Nanobody designs against translation machinery-associated protein 16

The target was translation machinery-associated protein 16 from Malassezia, possibly a single domain of it.

Target sequence: MTFVLLLPDEKTHLPDLYAFHDFVTTFYLGRHDEELATLRQEQRPGRPKSKRLMELEDLQASEQQEYREGMDVPDLCNETNVALLRAWKGDPQAIPLFRFVRISSSDRDLCRVVQAGTHKQLQNA

Starting nanobody binder, numbered sequentially along the chain: EVQLVESGGGLVQAGGSLRLSCVASGITIRNRIMAWYRQPPGNERDWVATILFGLTGYADSVKGRFTVSRDNAKNTLYLQMNSLEPEDTATYYCWDYRLDIWGQGTLVTVSS

This is the structural model for those sequences.
């Protein structure tokens, strides 16, 4: 499951919101950077951009806009939530159990809980 | 007013490929939790793949063969299905987590 692959096995969670932003930037937004660099280096003057290059540039712009407007992401700063996600098989019927937050590049200090999670291990008084 | 409309299904031979599309109207699919399910003939609806803002998860039976993706400009969710097997024969449904709405489905038949 892709969620488990985002953090190294020895990491129980991300330590703070700024680490979370760096993680999203590095692993999500930057996942095509190497391919983009190669395609741009291969682009010949006076020739149209390849279909693949155009697709990746459009995707990059779209994902950067999402990040500016607010992304709903699993709370990777919560140790319990990360453990639950690692055990999860990916069935979306379990999604209401987990905790999600909204983060944005437009205001890196804001982190709004958009789903607290109904899993008993996340429920606090 | 919100609709999900699947397309791209059909008859394909084992080992072949298909790409399913789910066009959304009334919502913007960017940054939404969405999934593909399938219902084999005479069976319950099974989860296939999930997309969450760009992170993906897959059922074990399709991992490595299927890829979920979305094109925000076209407001469309995709399921690329490669190395199709007869066991992949089903009606495939697009689903939105937040609204709990389904499309009408698109039939995929994989012949041996």
């Amino acid at each position: 499951m892709t969620f488990v692959l985002l953090l190294p096995d020895e990491k129980t969670h991300l330590p703070d919101l700024y680490a979370f932003h760096d993680f999203v930037t590095t692993f999500y937004l930057g996942r095509h950077d190497e391919e983009l660099a190669t395609l741009r280096q291969e682009q010949r003057p006076g020739r149209p951009k390849s279909k693949r290059l155009m697709e990746l540039e459009d995707l990059q712009a779209s994902e950067q806009q999402e990040y500016r407007e607010g992304m709903d992401v699993p709370d990777l700063c919560n140790e319990t939530n990360v453990a639950l996600l690692r055990a999860w098989k990916g069935d979306p019927q379990a999604i209401p159990l987990f905790r999600f937050v909204r983060i944005s590049s437009s205001d890196r200090d804001l982190c709004r809980v958009v789903q607290a999670g109904t899993h008993k291990q996340l429920q606090n008084a | 007013e919100v609709q999900l409309v699947e397309s791209g299904g059909g008859l394909v031979q084992a080992g072949g490929s298909l790409r399913l599309s789910c066009v959304a109207s009334g919502i913007t699919i960017r940054n939404r939790i969405m999934a593909w399910y399938r219902q084999p003939p005479g069976n319950e609806r099974d989860w296939v793949a999930t997309i969450l803002f760009g992170l993906t998860g897959y059922a074990d039976s399709v991992k490595g063969r299927f890829t979920v993706s979305r094109d925000n400009a076209k407001n469309t969710l995709y399921l690329q299905m490669n190395s199709l097997e007869p066991e992949d024969t089903a009606t495939y449904y697009c689903w939105d987590y937040r609204l709990d709405i389904w499309g009408q489905g698109t039939l995929v038949t994989v012949s041996s």

All structures and binding outcomes here were computed predictions, not measurements.

Trial 1 changed the binder's arginine 30 and asparagine 31 to phenylalanine in CDR1, and phenylalanine 53 to glycine and glycine 54 to leucine in CDR2. The variant seemed, by prediction, to bind about as strongly as the starting design, which remained the template. The new rings and Leu54 gathered around target Tyr28, but the salt bridge to target Glu69, Asn31's hydrogen bonds and Phe53's contacts were lost. Gains and losses may have cancelled.

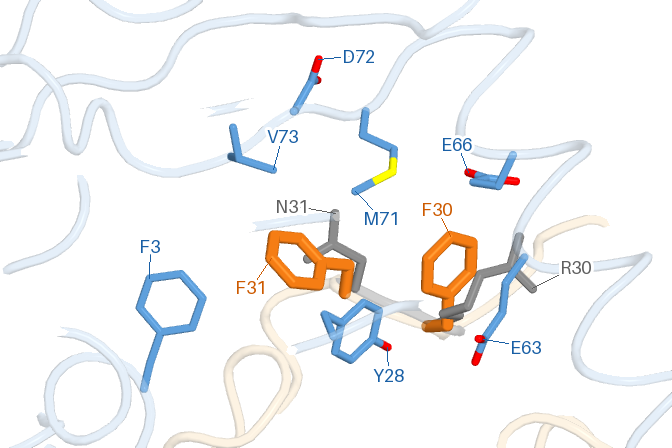
Arginine 30 and asparagine 31 to phenylalanine near target Tyr28, Glu66 and Met71, with the old binder laid onto the new pose, old side chains gray, new ones orange and target residues blue. Here and below, any dashes link polar atoms that lie close in one sampled model; the text goes by what most predictions agree on, which may be fewer bonds.

Trial 2 changed leucine 52 to valine and glycine 57 to leucine, both in CDR2. With these edits the predicted complex was weaker, and the template was kept. Leu52 had rested against target Phe3 and Phe100, while Gly57 only grazed target Met1. The variant could not be placed reliably, leaving the cause unclear.

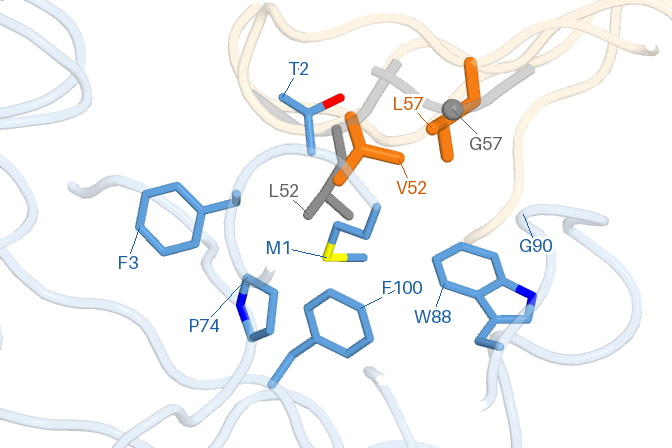
Leucine 52 to valine and glycine 57 to leucine, with target Met1, Phe3 and Phe100.

Trial 3 changed phenylalanine 53 to glutamate and glycine 57 to aspartate. Predicted binding trailed far behind the template's, and the edits were dropped. No dependable pose emerged. Phe53 had covered the target stretch from Met71 to Pro74, where a carboxylate would plausibly be ill suited to nonpolar side chains and acidic Asp72.

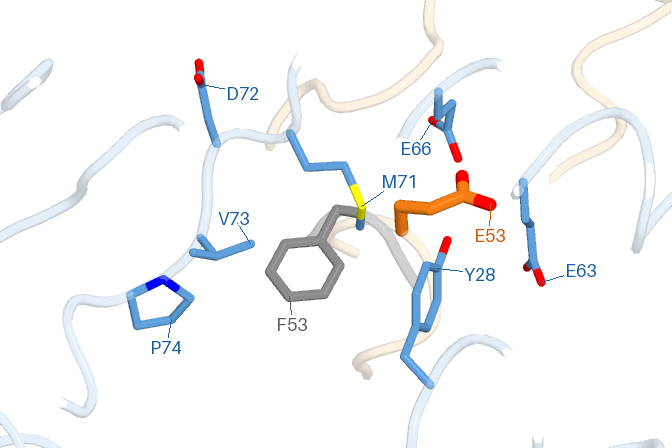
Phenylalanine 53 to glutamate, laid onto the earlier pose, near target Met71, Asp72, Val73 and Pro74.

Trial 4 changed isoleucine 33 to valine in CDR1, leucine 52 to alanine and phenylalanine 53 to glycine in CDR2, and tyrosine 97 to valine in CDR3. The variant appeared to bind more strongly in the model and became the template. Ala52 left target Phe3 and Phe100 for Ile95, which Val33 also touched. Gly53 and Val97 made only faint contact, and the hydrogen bond to target Gln115 disappeared. However, the binder shifted, bringing its Ala35 onto target Pro92, Leu55 onto target Pro74, and Arg30 into a hydrogen bond with the target's Gly70 backbone. Together, the smaller side chains probably allowed a better seating.

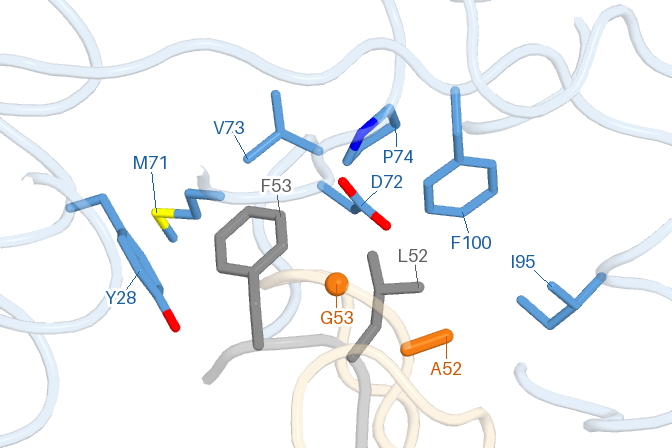
Phenylalanine 53 to glycine and leucine 52 to alanine, with target Val73, Pro74, Ile95 and Phe100.

Trial 5 changed asparagine 31 and valine 33 to tyrosine, leucine 55 to isoleucine in CDR2, and tryptophan 95 to leucine in CDR3. The modelled complex was weaker, so the template stood. Tyr31 exchanged a hydrogen bond to the target's Asp72 backbone for contact with Arg102, and Tyr33 reached target Phe100. Ile55 stayed by target Pro74 and Trp88 but lost Phe3 and Leu85. Leu95 gave up the tryptophan's hold on target Pro92 and Gln93, a likely cost.

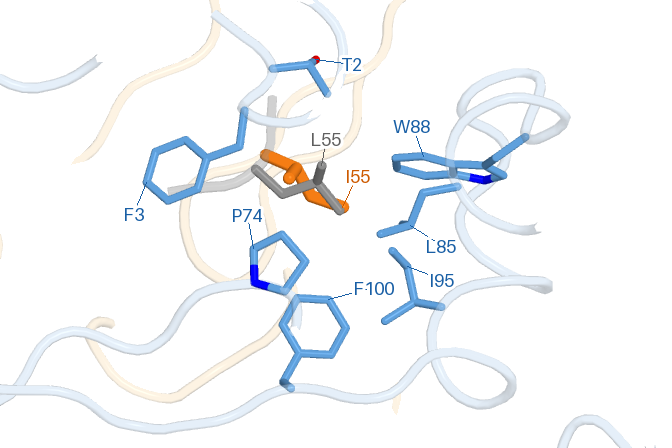
Leucine 55 to isoleucine, among target Phe3, Pro74, Leu85 and Trp88.

Trial 6 changed arginine 30 to tyrosine and leucine 55 to glutamine. Computed binding fell short of the template's, and neither edit was kept. Tyr30 retained the hydrogen bond to target Gly70 but could not form the salt bridge with Glu69. Gln55 lost target Pro74 and Leu85, suggesting that a polar amide suited this hydrophobic pocket less well than leucine.

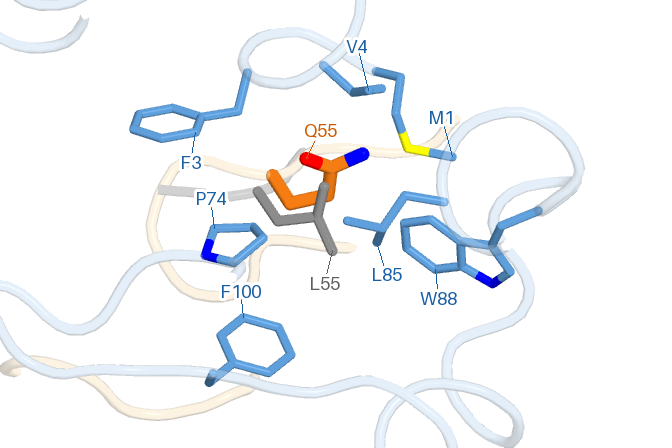
Leucine 55 to glutamine, with target Phe3, Pro74, Leu85 and Trp88.

Trial 7 changed alanine 35 to valine in CDR1 and threonine 50 to isoleucine in CDR2. The variant was predicted to bind less strongly and was set aside. Both positions still touched target Pro92, and Ile50 added Ile95. Without a hydroxyl, however, it lost the hydrogen bond to the target's Gly90 backbone, and binder Thr56 lost its bond to target Met1. The extra nonpolar contact apparently did not compensate.

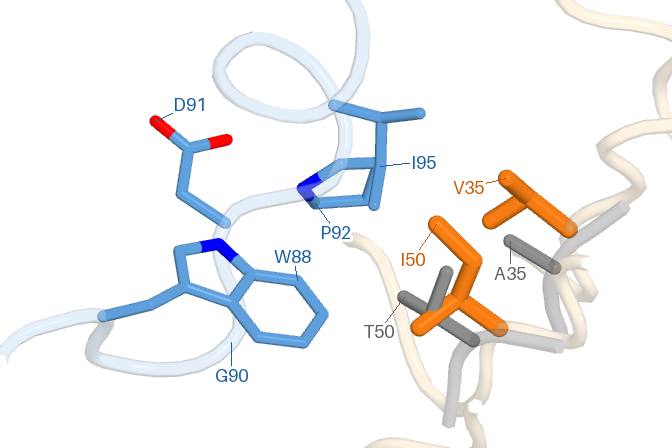
Threonine 50 to isoleucine and alanine 35 to valine, with target Trp88, Gly90 and Pro92.

Trial 8 changed alanine 52 back to leucine and glycine 53 back to phenylalanine. With this pair restored, the predicted complex was far weaker, and the template was retained. Leu52 met target Trp88 and Phe100, and Phe53 met Phe3, Val73 and Pro74. But the binder moved, and its Arg30 lost target Glu69 and Gly70, pairing with Glu66 instead. The pair's bulk seemed to disturb the seating, although the two edits were not separated.

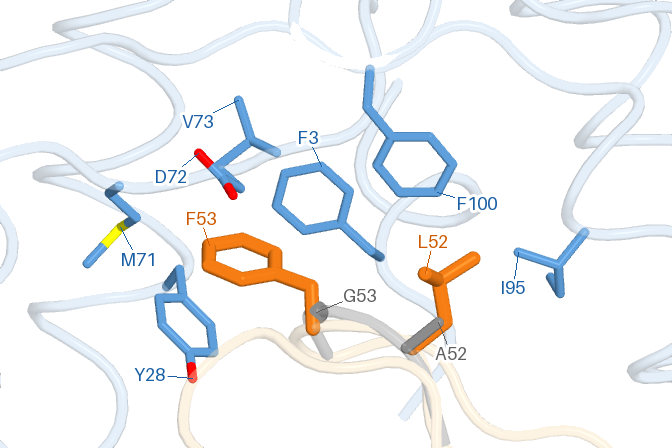
Glycine 53 to phenylalanine and alanine 52 to leucine near target Phe3, Val73 and Phe100, with the old binder laid onto the new pose.

Trial 9 changed asparagine 31 to tyrosine, alanine 52 to glycine, glycine 54 to arginine and leucine 55 to asparagine. Predicted binding lagged far behind the template's, and the set was discarded. The variant had no trustworthy placement. Removing Leu55 from its nonpolar pocket and putting a long, charged side chain near target Phe3 and Met71 were both plausible causes.

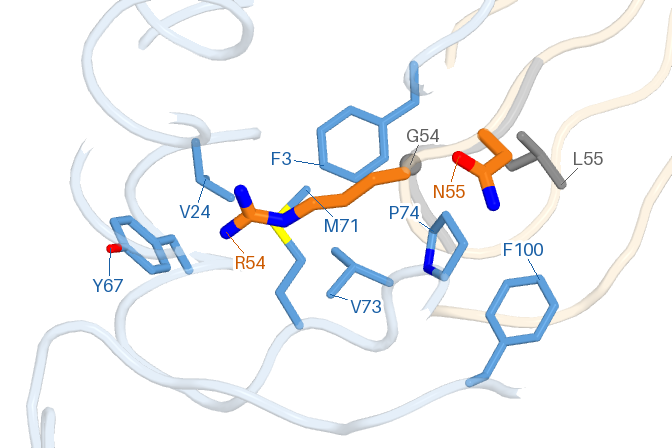
Leucine 55 to asparagine and glycine 54 to arginine, laid onto the earlier pose, near target Phe3, Met71 and Pro74.

Trial 10 changed alanine 52 to leucine, glycine 53 to phenylalanine, leucine 55 to arginine and valine 97 to tyrosine. The variant seemed to bind less strongly in the model, leaving the template in place. Arg55 hydrogen-bonded to the target backbone at Leu85, Arg86 and Trp88, and Tyr97 regained target Gln115, which may have softened the loss relative to trial 8. Yet the binder again shifted, and CDR1 lost its bonds to target Glu69, Gly70 and Asp72.

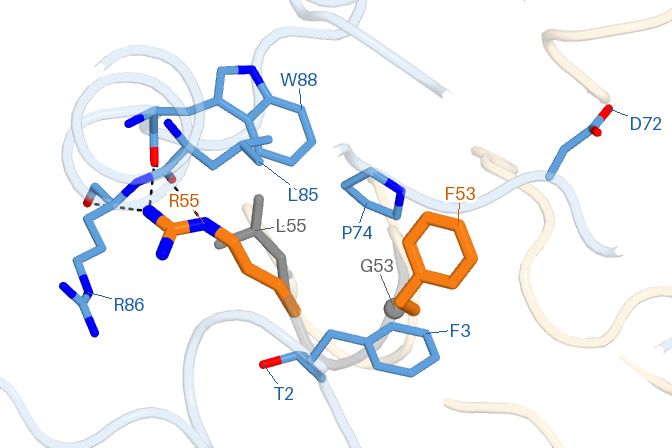
Leucine 55 to arginine and glycine 53 to phenylalanine near target Pro74, Leu85, Arg86 and Trp88, with the old binder laid onto the new pose.

Trial 11 changed asparagine 31 to methionine, alanine 35 to histidine, alanine 52 to phenylalanine and leucine 55 to tryptophan. These edits gave a much weaker predicted complex and were not adopted. No pose could be trusted. Rings replaced the small alanines facing target Pro92 and Ile95, as well as the leucine beside target Pro74, so crowding was a reasonable suspicion.

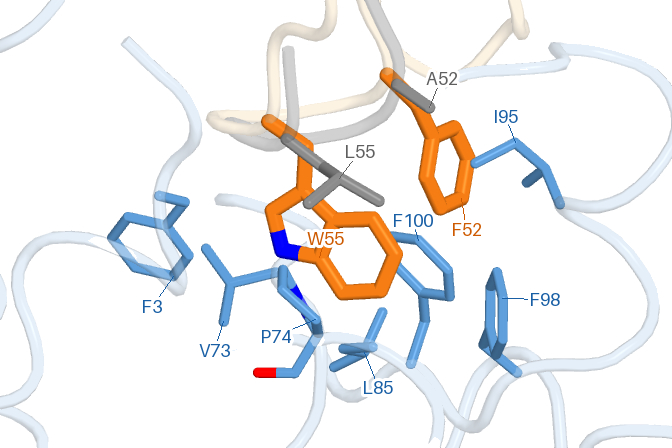
Leucine 55 to tryptophan and alanine 52 to phenylalanine, laid onto the earlier pose, near target Pro74, Leu85, Ile95 and Phe100.

Trial 12 changed asparagine 31 to alanine, glycine 53 to leucine, tyrosine 58 to serine in CDR2, and valine 97 to glycine. Modelled binding fell far below the template's, and the edits were dropped. The position of the variant was uncertain. Asn31 had hydrogen-bonded to target Asp72 while the others made only glancing contact, so the old contacts did little to explain so large a loss.

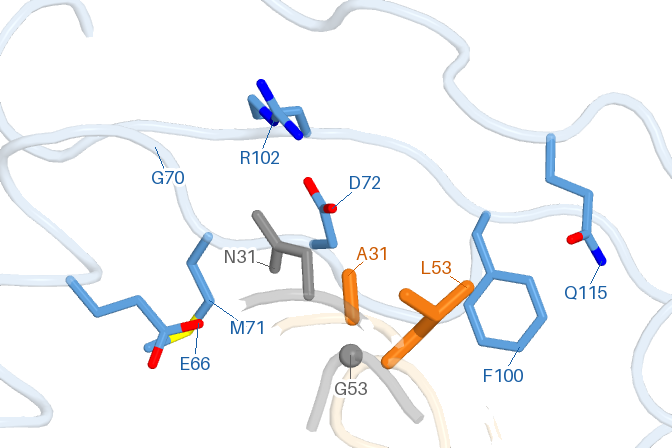
Glycine 53 to leucine and asparagine 31 to alanine, with target Met71, Asp72 and Phe100.

Trial 13 changed arginine 30 to lysine and asparagine 31 to aspartate. The variant was predicted to bind more strongly and became the template. Asp31 gave up the hydrogen bond to target Asp72 and formed a salt bridge with target Arg102. Lys30 kept the bond to target Gly70 but lost Glu69. Binder Val33 gained target Pro92, and framework Arg19 and Ser69 reached target Glu55 and Leu59. The new ion pair and broader contact may have outweighed the like charges now facing each other, Lys30 near target Arg102 and Asp31 near target Asp72.

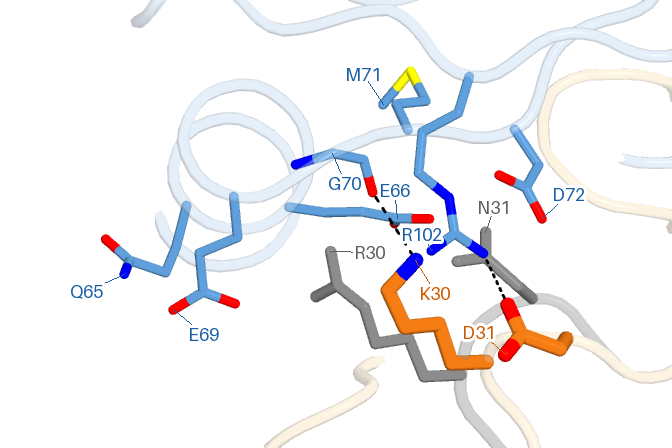
Arginine 30 to lysine and asparagine 31 to aspartate, with target Glu69, Gly70, Asp72 and Arg102.

Trial 14 changed valine 33 to isoleucine and alanine 35 to tryptophan. With both introduced, the computed complex was far weaker, and the template was kept. The model found no reliable arrangement. Both original residues had lain against target Pro92. Since the starting design accommodated Ile33, the large indole at 35 was the likelier obstacle.

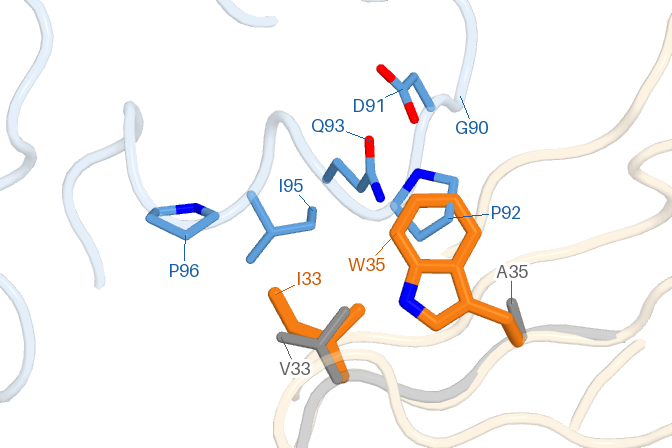
Valine 33 to isoleucine and alanine 35 to tryptophan, laid onto the earlier pose, near target Pro92 and Ile95.

Trial 15 changed threonine 50 to serine, leucine 55 to alanine, threonine 56 to asparagine and tyrosine 58 to histidine, all in CDR2. Predicted binding trailed the template's by a wide margin, and none was retained. The variant could not be positioned with confidence. Thr50 and Leu55 had both touched target Trp88 and Tyr58 had touched target Met1, so the edits may have stripped away too much nonpolar surface together.

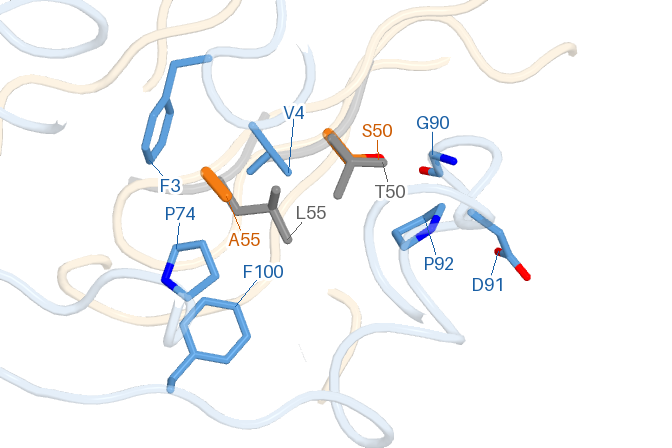
Leucine 55 to alanine and threonine 50 to serine, laid onto the earlier pose, near target Pro74, Gly90 and Pro92.

Trial 16 changed alanine 35 to glycine, alanine 52 to tyrosine, glycine 54 to tryptophan and tryptophan 95 to asparagine. The variant appeared to bind far less strongly in the prediction and was discarded. Tyr52 kept target Ile95 and Phe100, while Trp54 spread across target Phe3, Tyr28 and Met71 and hydrogen-bonded to Glu66. However, Gly35 and Asn95 both let go of target Pro92, and framework contacts with target Glu55, Leu59 and Ser62 vanished. These losses probably exceeded the new ring's contribution.

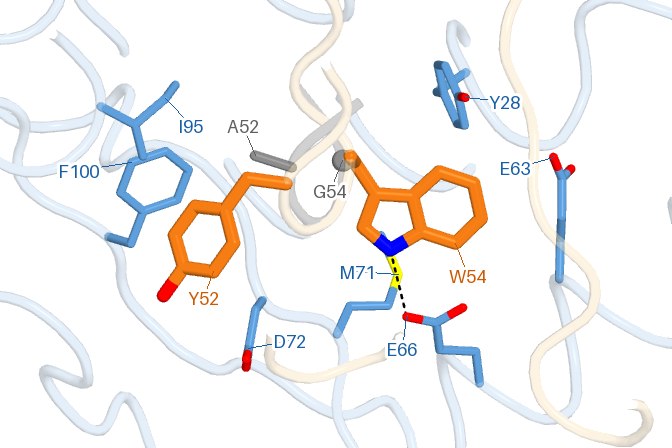
Glycine 54 to tryptophan and alanine 52 to tyrosine, with target Tyr28, Glu66, Ile95 and Phe100.

Trial 17 changed aspartate 31 to arginine, alanine 52 to phenylalanine, leucine 55 to alanine and threonine 56 to tryptophan. The resulting complex was predicted to be weaker, so the template stayed. Arg31 replaced the salt bridge to target Arg102 with a like charge, and Ala55 lost target Leu85, Trp88 and Phe100. Phe52 held the alanine's contacts. Trp56 lay along the target's N-terminus and binder Lys30 paired with target Glu69, but these gains seemingly fell short.

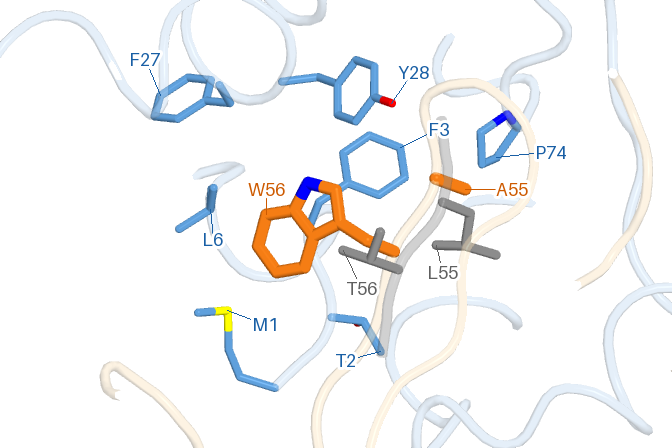
Threonine 56 to tryptophan and leucine 55 to alanine, with target Met1, Phe3, Leu6 and Pro74.

Trial 18 changed leucine 55 to methionine and valine 97 to tyrosine. Computed binding was far below the template's, and both edits were dropped. No credible pose was obtained. Leu55 had filled the pocket by target Pro74 and Trp88, and Val97 had come to rest on target Pro92 and Gln93. Methionine is also hydrophobic and Tyr97 had fitted earlier poses, so the size of the loss was unexplained.

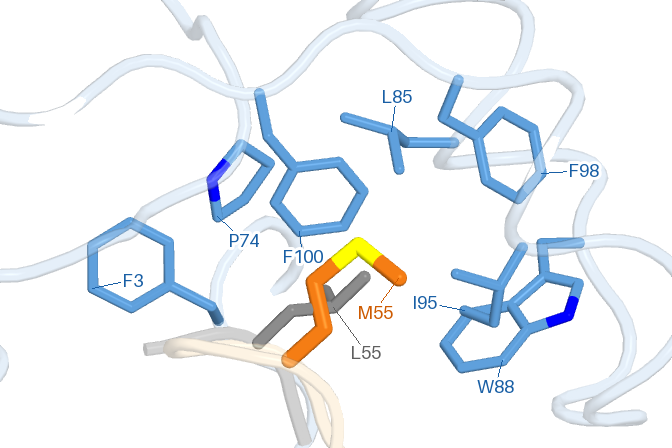
Leucine 55 to methionine, with target Pro74, Leu85, Trp88 and Phe100.

Trial 19 changed glycine 53 to isoleucine, glycine 54 to aspartate, and leucine 55 and tyrosine 58 to phenylalanine. The variant seemed, by prediction, to bind much less strongly and was not adopted. It took a different pose, in which Ile53 had no lasting contact, Asp54 lacked the backbone hydrogen bond to target Asp72, Phe55 left the pocket for target Gly90, and Phe58 lost target Met1. The bulkier, more acidic loop probably no longer fitted its site.

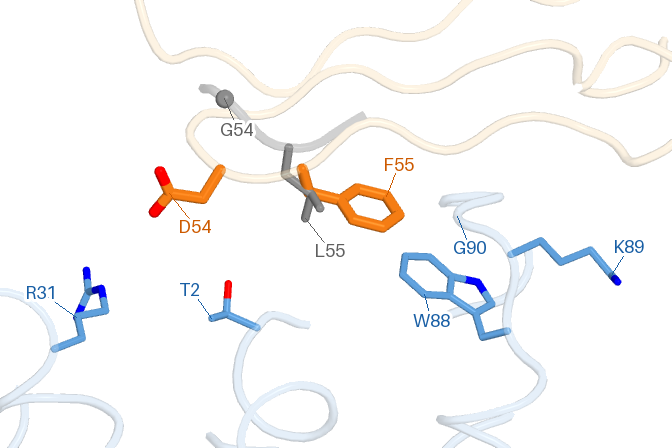
Leucine 55 to phenylalanine and glycine 54 to aspartate near target Thr2, Arg31 and Gly90, with the old binder laid onto the new pose.

The best design overall was that of trial 13, which carried Lys30, Asp31, Val33, Ala52, Gly53 and Val97. It was predicted to bind far more strongly than the starting design, with moderate confidence in the interface.

Final sequence: EVQLVESGGGLVQAGGSLRLSCVASGITIKDRVMAWYRQPPGNERDWVATIAGGLTGYADSVKGRFTVSRDNAKNTLYLQMNSLEPEDTATYYCWDVRLDIWGQGTLVTVSS

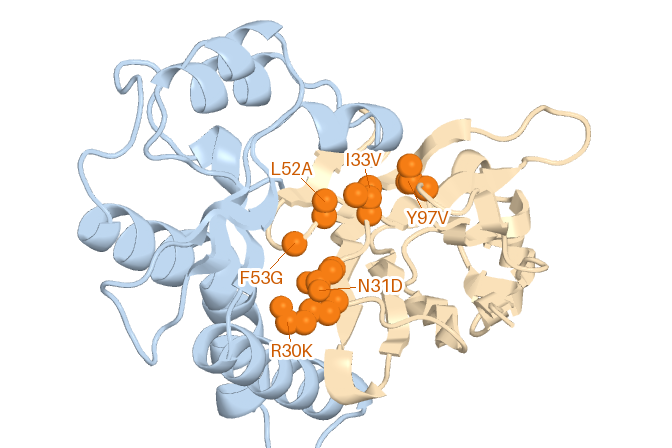
The whole final complex, with the target pale blue, the binder pale orange and side chains that differ from the start as orange spheres.

The predictions favored a compact binder face over the target's Pro92, Ile95 and Phe100, formed by Val33, Ala35, Ala52 and Val97, with the large ring of Trp95 kept against target Pro92 and Gln93. They favored leucine at binder position 55, in the hydrophobic pocket of target Pro74, Leu85, Trp88 and Phe100, and every variant that replaced it fared worse. The preferred polar anchors were Thr50 to the target's Gly90 backbone, the Gly54 backbone to target Asp72, and Lys30 with Asp31 to target Gly70 and Arg102. Binder framework residues Arg19, Arg70 and Lys74 added salt bridges to target Glu55, Glu66 and Asp58, though they were never varied.

The predictions disfavored bulk at binder positions 52 and 53 together, rings at 35, small replacements for Trp95 and acidic residues at 53 or 54. Because every trial combined edits, these preferences remained inferences. Added contacts repeatedly failed to improve predicted binding when the existing anchors were lost.